The target is a DUF5082 domain-containing protein from Roseburia, or possibly one domain of it. Its site is a helical surface where leucines and other nonpolar side chains lie among polar and charged ones.

Target sequence: MSKTKKSSSGSKGSSTTKKSTTSTAEINQVKQQLNTVKSSLQLESSSLAPMEGTLNTLKELKTRLETAIDTLRNQKDGIEDKYTLDSGWRGDLYNASISASSALKTEYGNVCTNLGYDLDALCDEITRRENEIYNKNEYIGKLQSSWNSLCNWLEKHTN

Starting minibinder, 87 residues: DDDDDSAEIKEIVDIFIDDNEILQDSIELARSALDPRQAARIIKQLEKAIELVKKSLREILEEEEEDDDDDDDDEELIAEIESVLSS

Predicted structure:
């Protein structure tokens, strides 16, 4: 059990002071700022890992879409080879085979074109999220600097 | 020599079947992305691509069923195509 003693008989002899250092109000204001910065650091830092995970998933999807487009182009070429093998005659049978192949190639072409638009949109979303992560890391760095400055100020002014 | 055309068609069909699986995996990845609305356009196009693959496989299947001089390899190929079309 620690023993404590209060000395209540202090008297104030100072009449004028320009040496006013740090008031209790200033110390409390800095402590409030520290709490605010701490809360902001926790919030911003806790969101980075999910953001990076989502970005990596989008990059994997981008690779999958690129593969899908190449896949569909290869299938379109395979359809052409199939109709070429089947058309042993020239004339009406050959012309009918060419028409069917052309219609199917057009359908593949349309899907490839639309996936290309989706891929472009996905690349823009990836860039947007990369910029968000970059900006969040910059802001976290500023919060860390503020934290350090406030802690240093508090150490100097409170013993 | 007479097996080369059958082997080429079988290779094309195997590519279509493997690519159908890749497209379905891509849908699952897109669905696991953030928001169903963000993924919806991509999924719609991938579903259209899957339907085109199934249409191509169905045309191959119809041609093989009309030709009765095929061997046992064609029976396995037809079964694979029918499995994909049923999914």

The binder begins with its first helix along the target from Thr57 to Gln75, while its second helix also reaches the stretch from Leu104 to Asp118. Structures and outcomes alike are computational: a prediction, not an assay, decides each answer. Every trial mutates the parent sequence, meaning the best binder design so far.

## Trial 1: A30V and L46K

Is A30V with L46K something I'd regret ordering, binding-wise?

Prediction: Probably; modelled binding gets worse, and the parent sequence stays. Binder Ala30 originally rests on target Leu61, and binder Leu46 on target Leu65 and Leu115. The variant cannot be placed reliably. Burying a charged lysine among leucines is a plausible cause, though the bulkier valine may contribute.

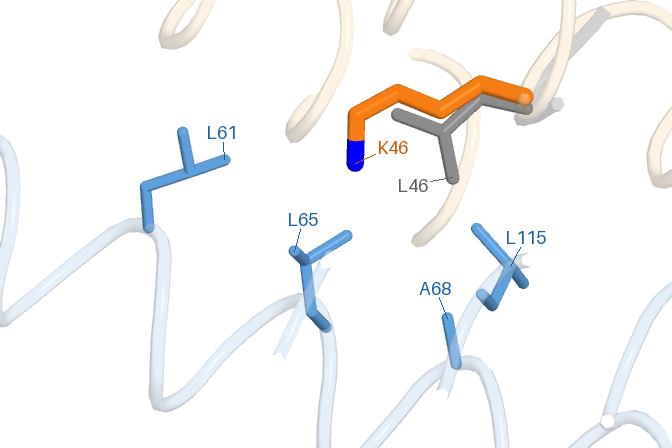
L46K laid onto the earlier pose, with the old side chain gray, the new one orange, and target Leu61, Leu65, Ala68 and Leu115 blue. In every panel, a dashed line is a polar contact in that particular model; the discussion ignores those that don't recur across predictions.

## Trial 2: D5E and I15T

Would the variant with D5E and I15T bind less well than the parent sequence?

Prediction: No, it is expected to bind better, and both mutations are kept. In the binder's first helix, Glu5 grazes target Leu85, where Asp5 has no steady partner. Position 15 makes no lasting contact either way, while binder Leu29 gains target Arg64. These small changes do not clearly explain the gain.

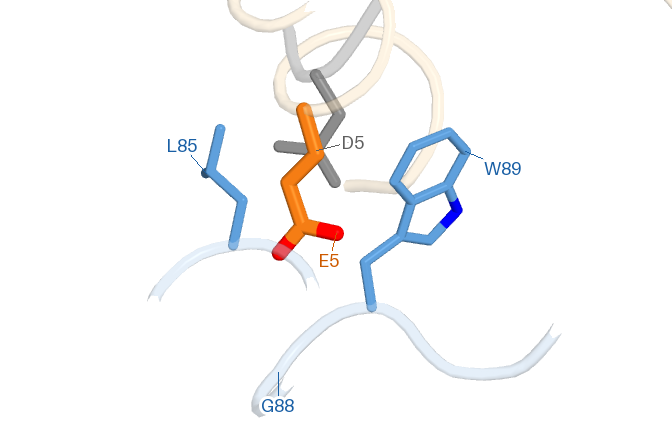
D5E beside target Leu85, Gly88 and Trp89.

## Trial 3: L52V

Does the L52V variant bind less well than the parent sequence?

Prediction: Yes, it is computed to bind far less well, and is dropped. Leu52, in the binder's second helix, nestles against target Glu107, Tyr108 and Val111. With valine, no dependable binding arrangement emerges. Valine is shorter and less suited to helices, so it may fail to fill this space.

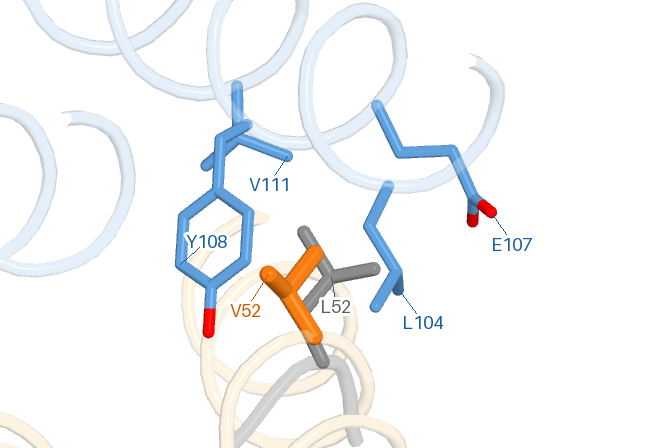
L52V laid onto the earlier pose, with target Leu104, Glu107, Tyr108 and Val111.

## Trial 4: A49L and L52W

Would I regret ordering A49L with L52W?

Prediction: Probably; modelled binding gets far worse, so neither is kept. Binder Ala49 sits against target Leu72, about a helical turn from binder Leu52. Enlarging both leaves the binder's placement uncertain. Crowding seems likely, but the two effects cannot be separated.

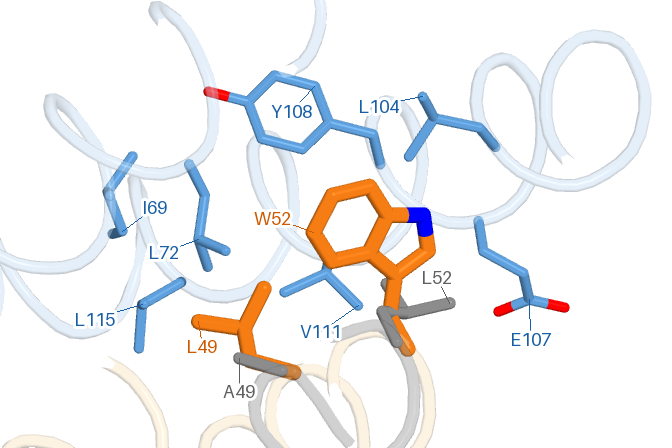
A49L and L52W among target Leu72, Glu107, Tyr108 and Val111.

## Trial 5: F16M

Would the F16M variant bind less well than the parent sequence?

Prediction: Yes, its expected binding is far weaker, and phenylalanine stays. Binder Phe16 lies against target Gln75 and Ile79. Methionine only brushes Gln75, and binder Leu23, further along the first helix, loses target Ala68. The broad, rigid ring may brace this helix in a way a flexible chain cannot.

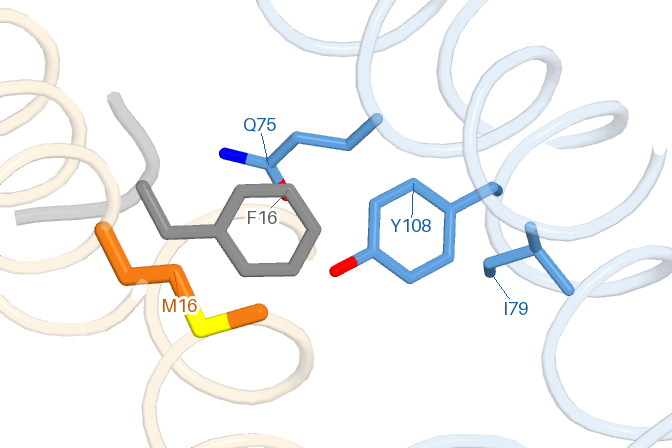
F16M with target Gln75, Ile79 and Tyr108.

## Trial 6: L52M

Does the L52M variant bind less well than the parent sequence?

Prediction: Yes, computed binding is far poorer, and leucine is retained. The fit of binder Leu52 against target Glu107, Tyr108 and Val111 gives way to an unreliable pose. Methionine is nonpolar and similar in size, so this result, alongside valine's, suggests that leucine's particular shape matters.

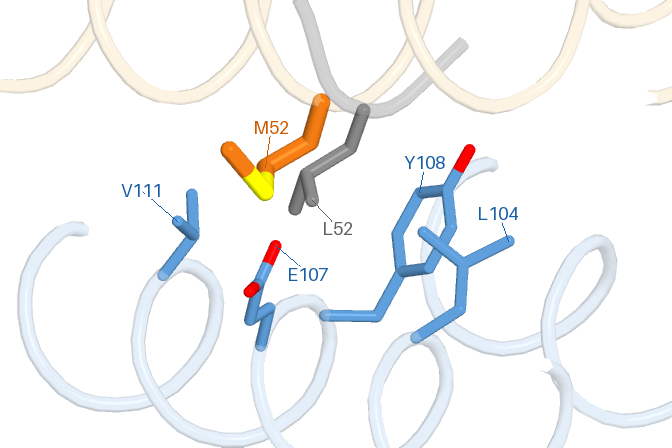
L52M facing target Leu104, Glu107, Tyr108 and Val111.

## Trial 7: S56E and D67L

Is S56E with D67L an order I'd regret?

Prediction: No, modelled binding improves, and both join the parent sequence. Binder Ser56 hydrogen-bonds to target Tyr108. The longer Glu56 keeps that bond, adds one to target Tyr83, forms a salt bridge with Lys82 and leans on Leu104 and Tyr108. Binder position 67 gives up its contact with target Asp92.

The pose shifts, bringing binder Glu8 and Ile12 onto target Trp89 and parting binder Leu23 from target Ala68. Glutamate's reach is an appealing explanation, but neither mutation is tested alone.

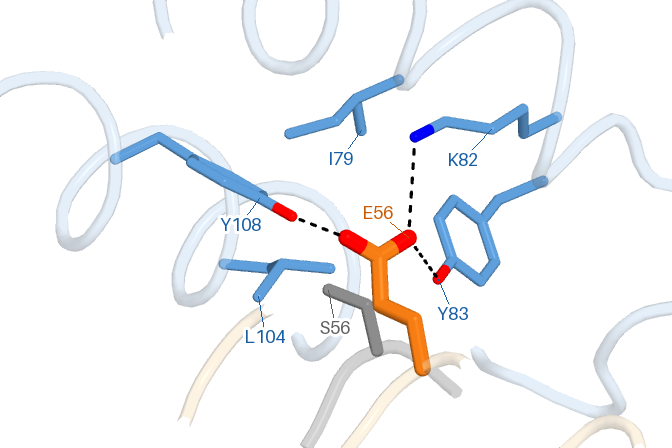
S56E with target Lys82, Tyr83, Leu104 and Tyr108.

## Trial 8: A30Q and E63N

Would the variant with A30Q and E63N bind less well than the parent sequence?

Prediction: Yes, it is expected to bind far less well, and is set aside. Binder Gln30 loses alanine's contact with target Leu61 and merely skims Leu115. Binder position 63 stays in faint contact with target Leu93. The binder moves, pulling its Phe16, Asp19 and Ile22 off target Gln75, Thr71 and Thr67. A larger polar residue may fit poorly against Leu61, though E63N could share the blame.

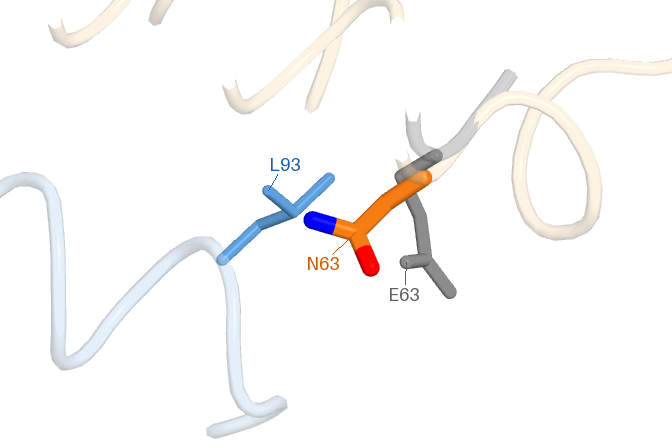
E63N near target Leu93, with the old binder laid onto the new pose.

## Trial 9: Q45R and E63R

Does the variant with Q45R and E63R bind less well than the parent sequence?

Prediction: No, computed binding is about the same, and the parent sequence stands. Binder Arg45 keeps glutamine's contacts with target Asn114 and Leu115, adding a hydrogen bond to the Asn114 backbone and a salt bridge with Asp118. Binder Arg63 reaches target Trp89, but binder Glu8 and Ile12 leave it. The gains and losses may cancel.

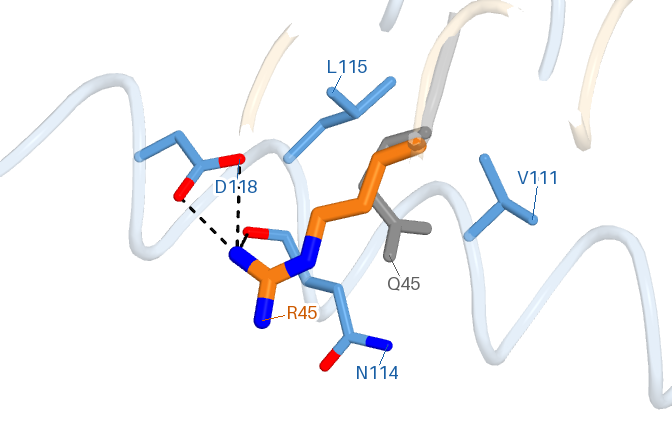
Q45R with target Val111, Asn114, Leu115 and Asp118.

## Trial 10: D25E and L34M

Is D25E with L34M something I'd regret ordering?

Prediction: Probably; modelled binding gets worse, and both are discarded. Binder position 25 still forms a salt bridge with target Arg64, and position 34, in the binder's loop, still meets target Leu61. Farther away, binder Glu8 and Ile60 lose target Trp89 and Leu93. The local contacts do not explain the decline.

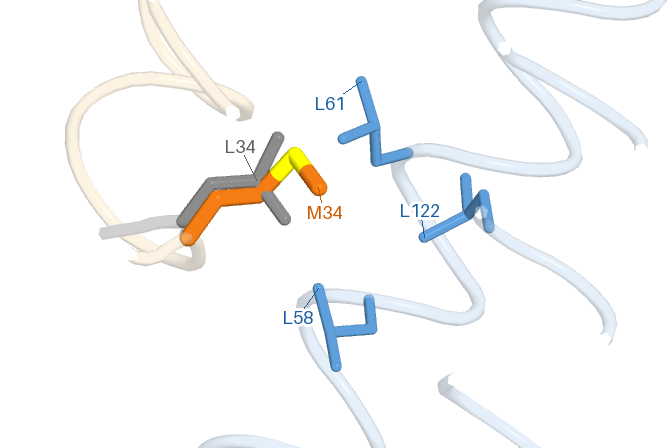
L34M beside target Leu58, Leu61 and Leu122.

## Trial 11: Q45H

Would the Q45H variant bind less well than the parent sequence?

Prediction: No, it is expected to bind better, and becomes the parent sequence. Like glutamine, binder His45 rests on target Asn114 and Leu115, but it also hydrogen-bonds to Asp118. Elsewhere, binder Ile22 and Asp25 settle against target Arg64 and binder Ala33 against target Leu58, while some other contacts lapse. Arginine also reaches Asp118, without a net gain in its paired trial, so the compact ring may matter as well as the bond.

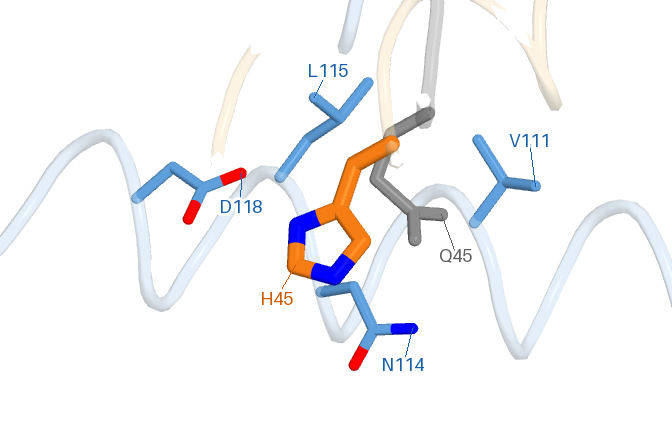
Q45H with target Val111, Asn114, Leu115 and Asp118.

## Trial 12: E63M

Does the E63M variant bind less well than the parent sequence?

Prediction: No, it is computed to bind about as well, and is not adopted. Binder Glu63 now has no steady partner, whereas methionine lies against target Leu93 and Tyr94. Binder Leu67 also gains target Trp89 and Arg90. Extra contact at this edge of the site apparently adds little.

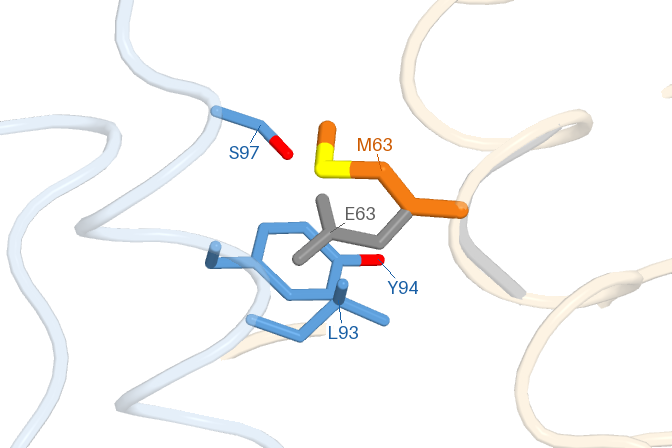
E63M near target Leu93, Tyr94 and Ser97, with the old binder laid onto the new pose.

## Trial 13: I22L and L34I

Would I regret ordering I22L with L34I?

Prediction: Probably; modelled binding weakens, and neither is carried forward. Binder position 22 trades target Arg64 and Ala68 for Thr67, and binder position 34 lets go of target Leu58. Binder Asp25 also loses its salt bridge with target Arg64, despite new packing elsewhere. Both mutations preserve size and nonpolar character, so branching presumably matters at one or both positions.

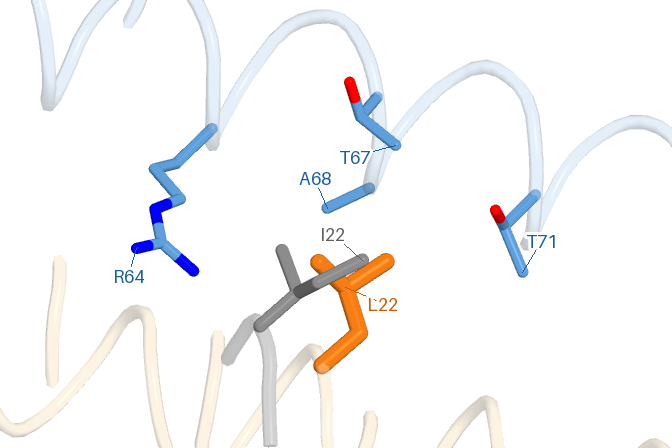
I22L with target Arg64, Thr67, Ala68 and Thr71.

## Trial 14: S26D

Would the S26D variant bind less well than the parent sequence?

Prediction: No, expected binding is about equal, and serine stays. Binder Ser26 only grazes target Leu61, Arg64 and Leu65, whereas aspartate forms a salt bridge with Arg64. Binder Ile22 and Asp25 stop packing against that arginine, so the new interaction may simply replace existing ones.

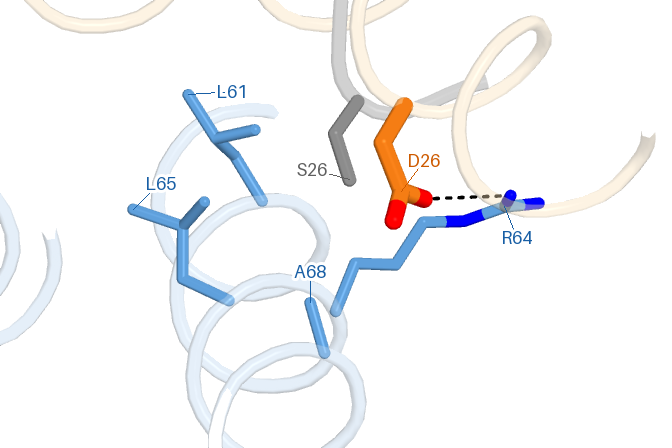
S26D with target Leu61, Arg64, Leu65 and Ala68.

## Trial 15: D19L

Does the D19L variant bind less well than the parent sequence?

Prediction: No, it is computed to bind better, and the mutation is kept. Binder Asp19 meets only target Thr71, while leucine spans Ala68, Thr71 and Leu72. Binder Ile22 moves from target Ala68 to Thr67, and binder His45 loses target Leu115. Leucine probably suits this largely nonpolar patch because it covers the surface without burying a charge.

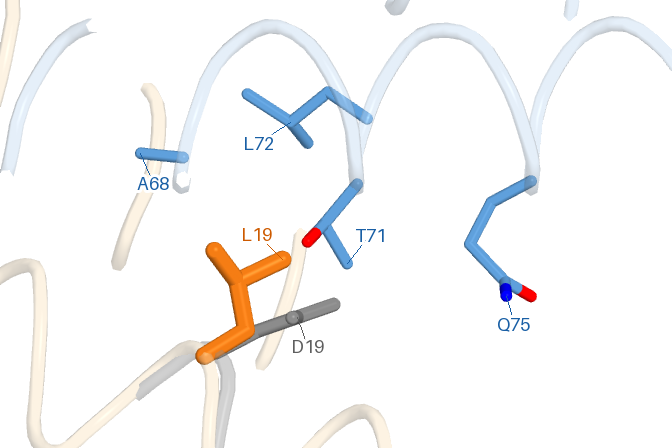
D19L with target Ala68, Thr71, Leu72 and Gln75.

## The resulting design

The best design carries D5E, I15T, D19L, Q45H, S56E and D67L. It is predicted to bind far better than the start, with a confidently modelled interface.

Final sequence: DDDDESAEIKEIVDTFIDLNEILQDSIELARSALDPRQAARIIKHLEKAIELVKKELREILEEEEELDDDDDDDEELIAEIESVLSS

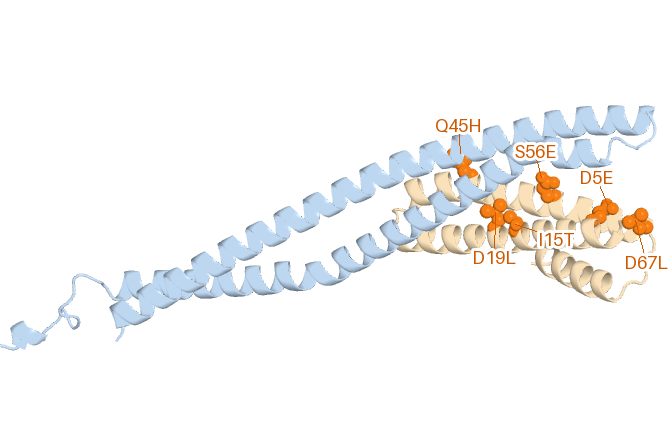
The final complex, with the target pale blue, the binder pale orange, and side chains that differ from the start as orange spheres.

## What does this target want from a binder?

On the binder's first helix, the predictions favor aromatic Phe16 against target Gln75 and nonpolar Leu19 across target Ala68, Thr71 and Leu72. Binder Ile22 and Asp25 hold target Arg64, while binder Leu29, Ala33 and Leu34 cover the patch around target Leu58 and Leu61.

On the second helix, they favor Leu52 against target Glu107 and Tyr108, and His45 bonded to target Asp118. Paired mutations also lend less certain support to nonpolar Leu46 against target Leu115 and long, polar Glu56 reaching target Tyr108.

The predictions argue most clearly against methionine at binder position 16 and valine or methionine at 52. Enlarging binder Ala30 or Ala49, charging position 46 and replacing Ile22, Asp25 or Leu34 all look risky, though none is tested alone. Extra contacts from position 63, or another acid beside target Arg64, bring no clear predicted benefit.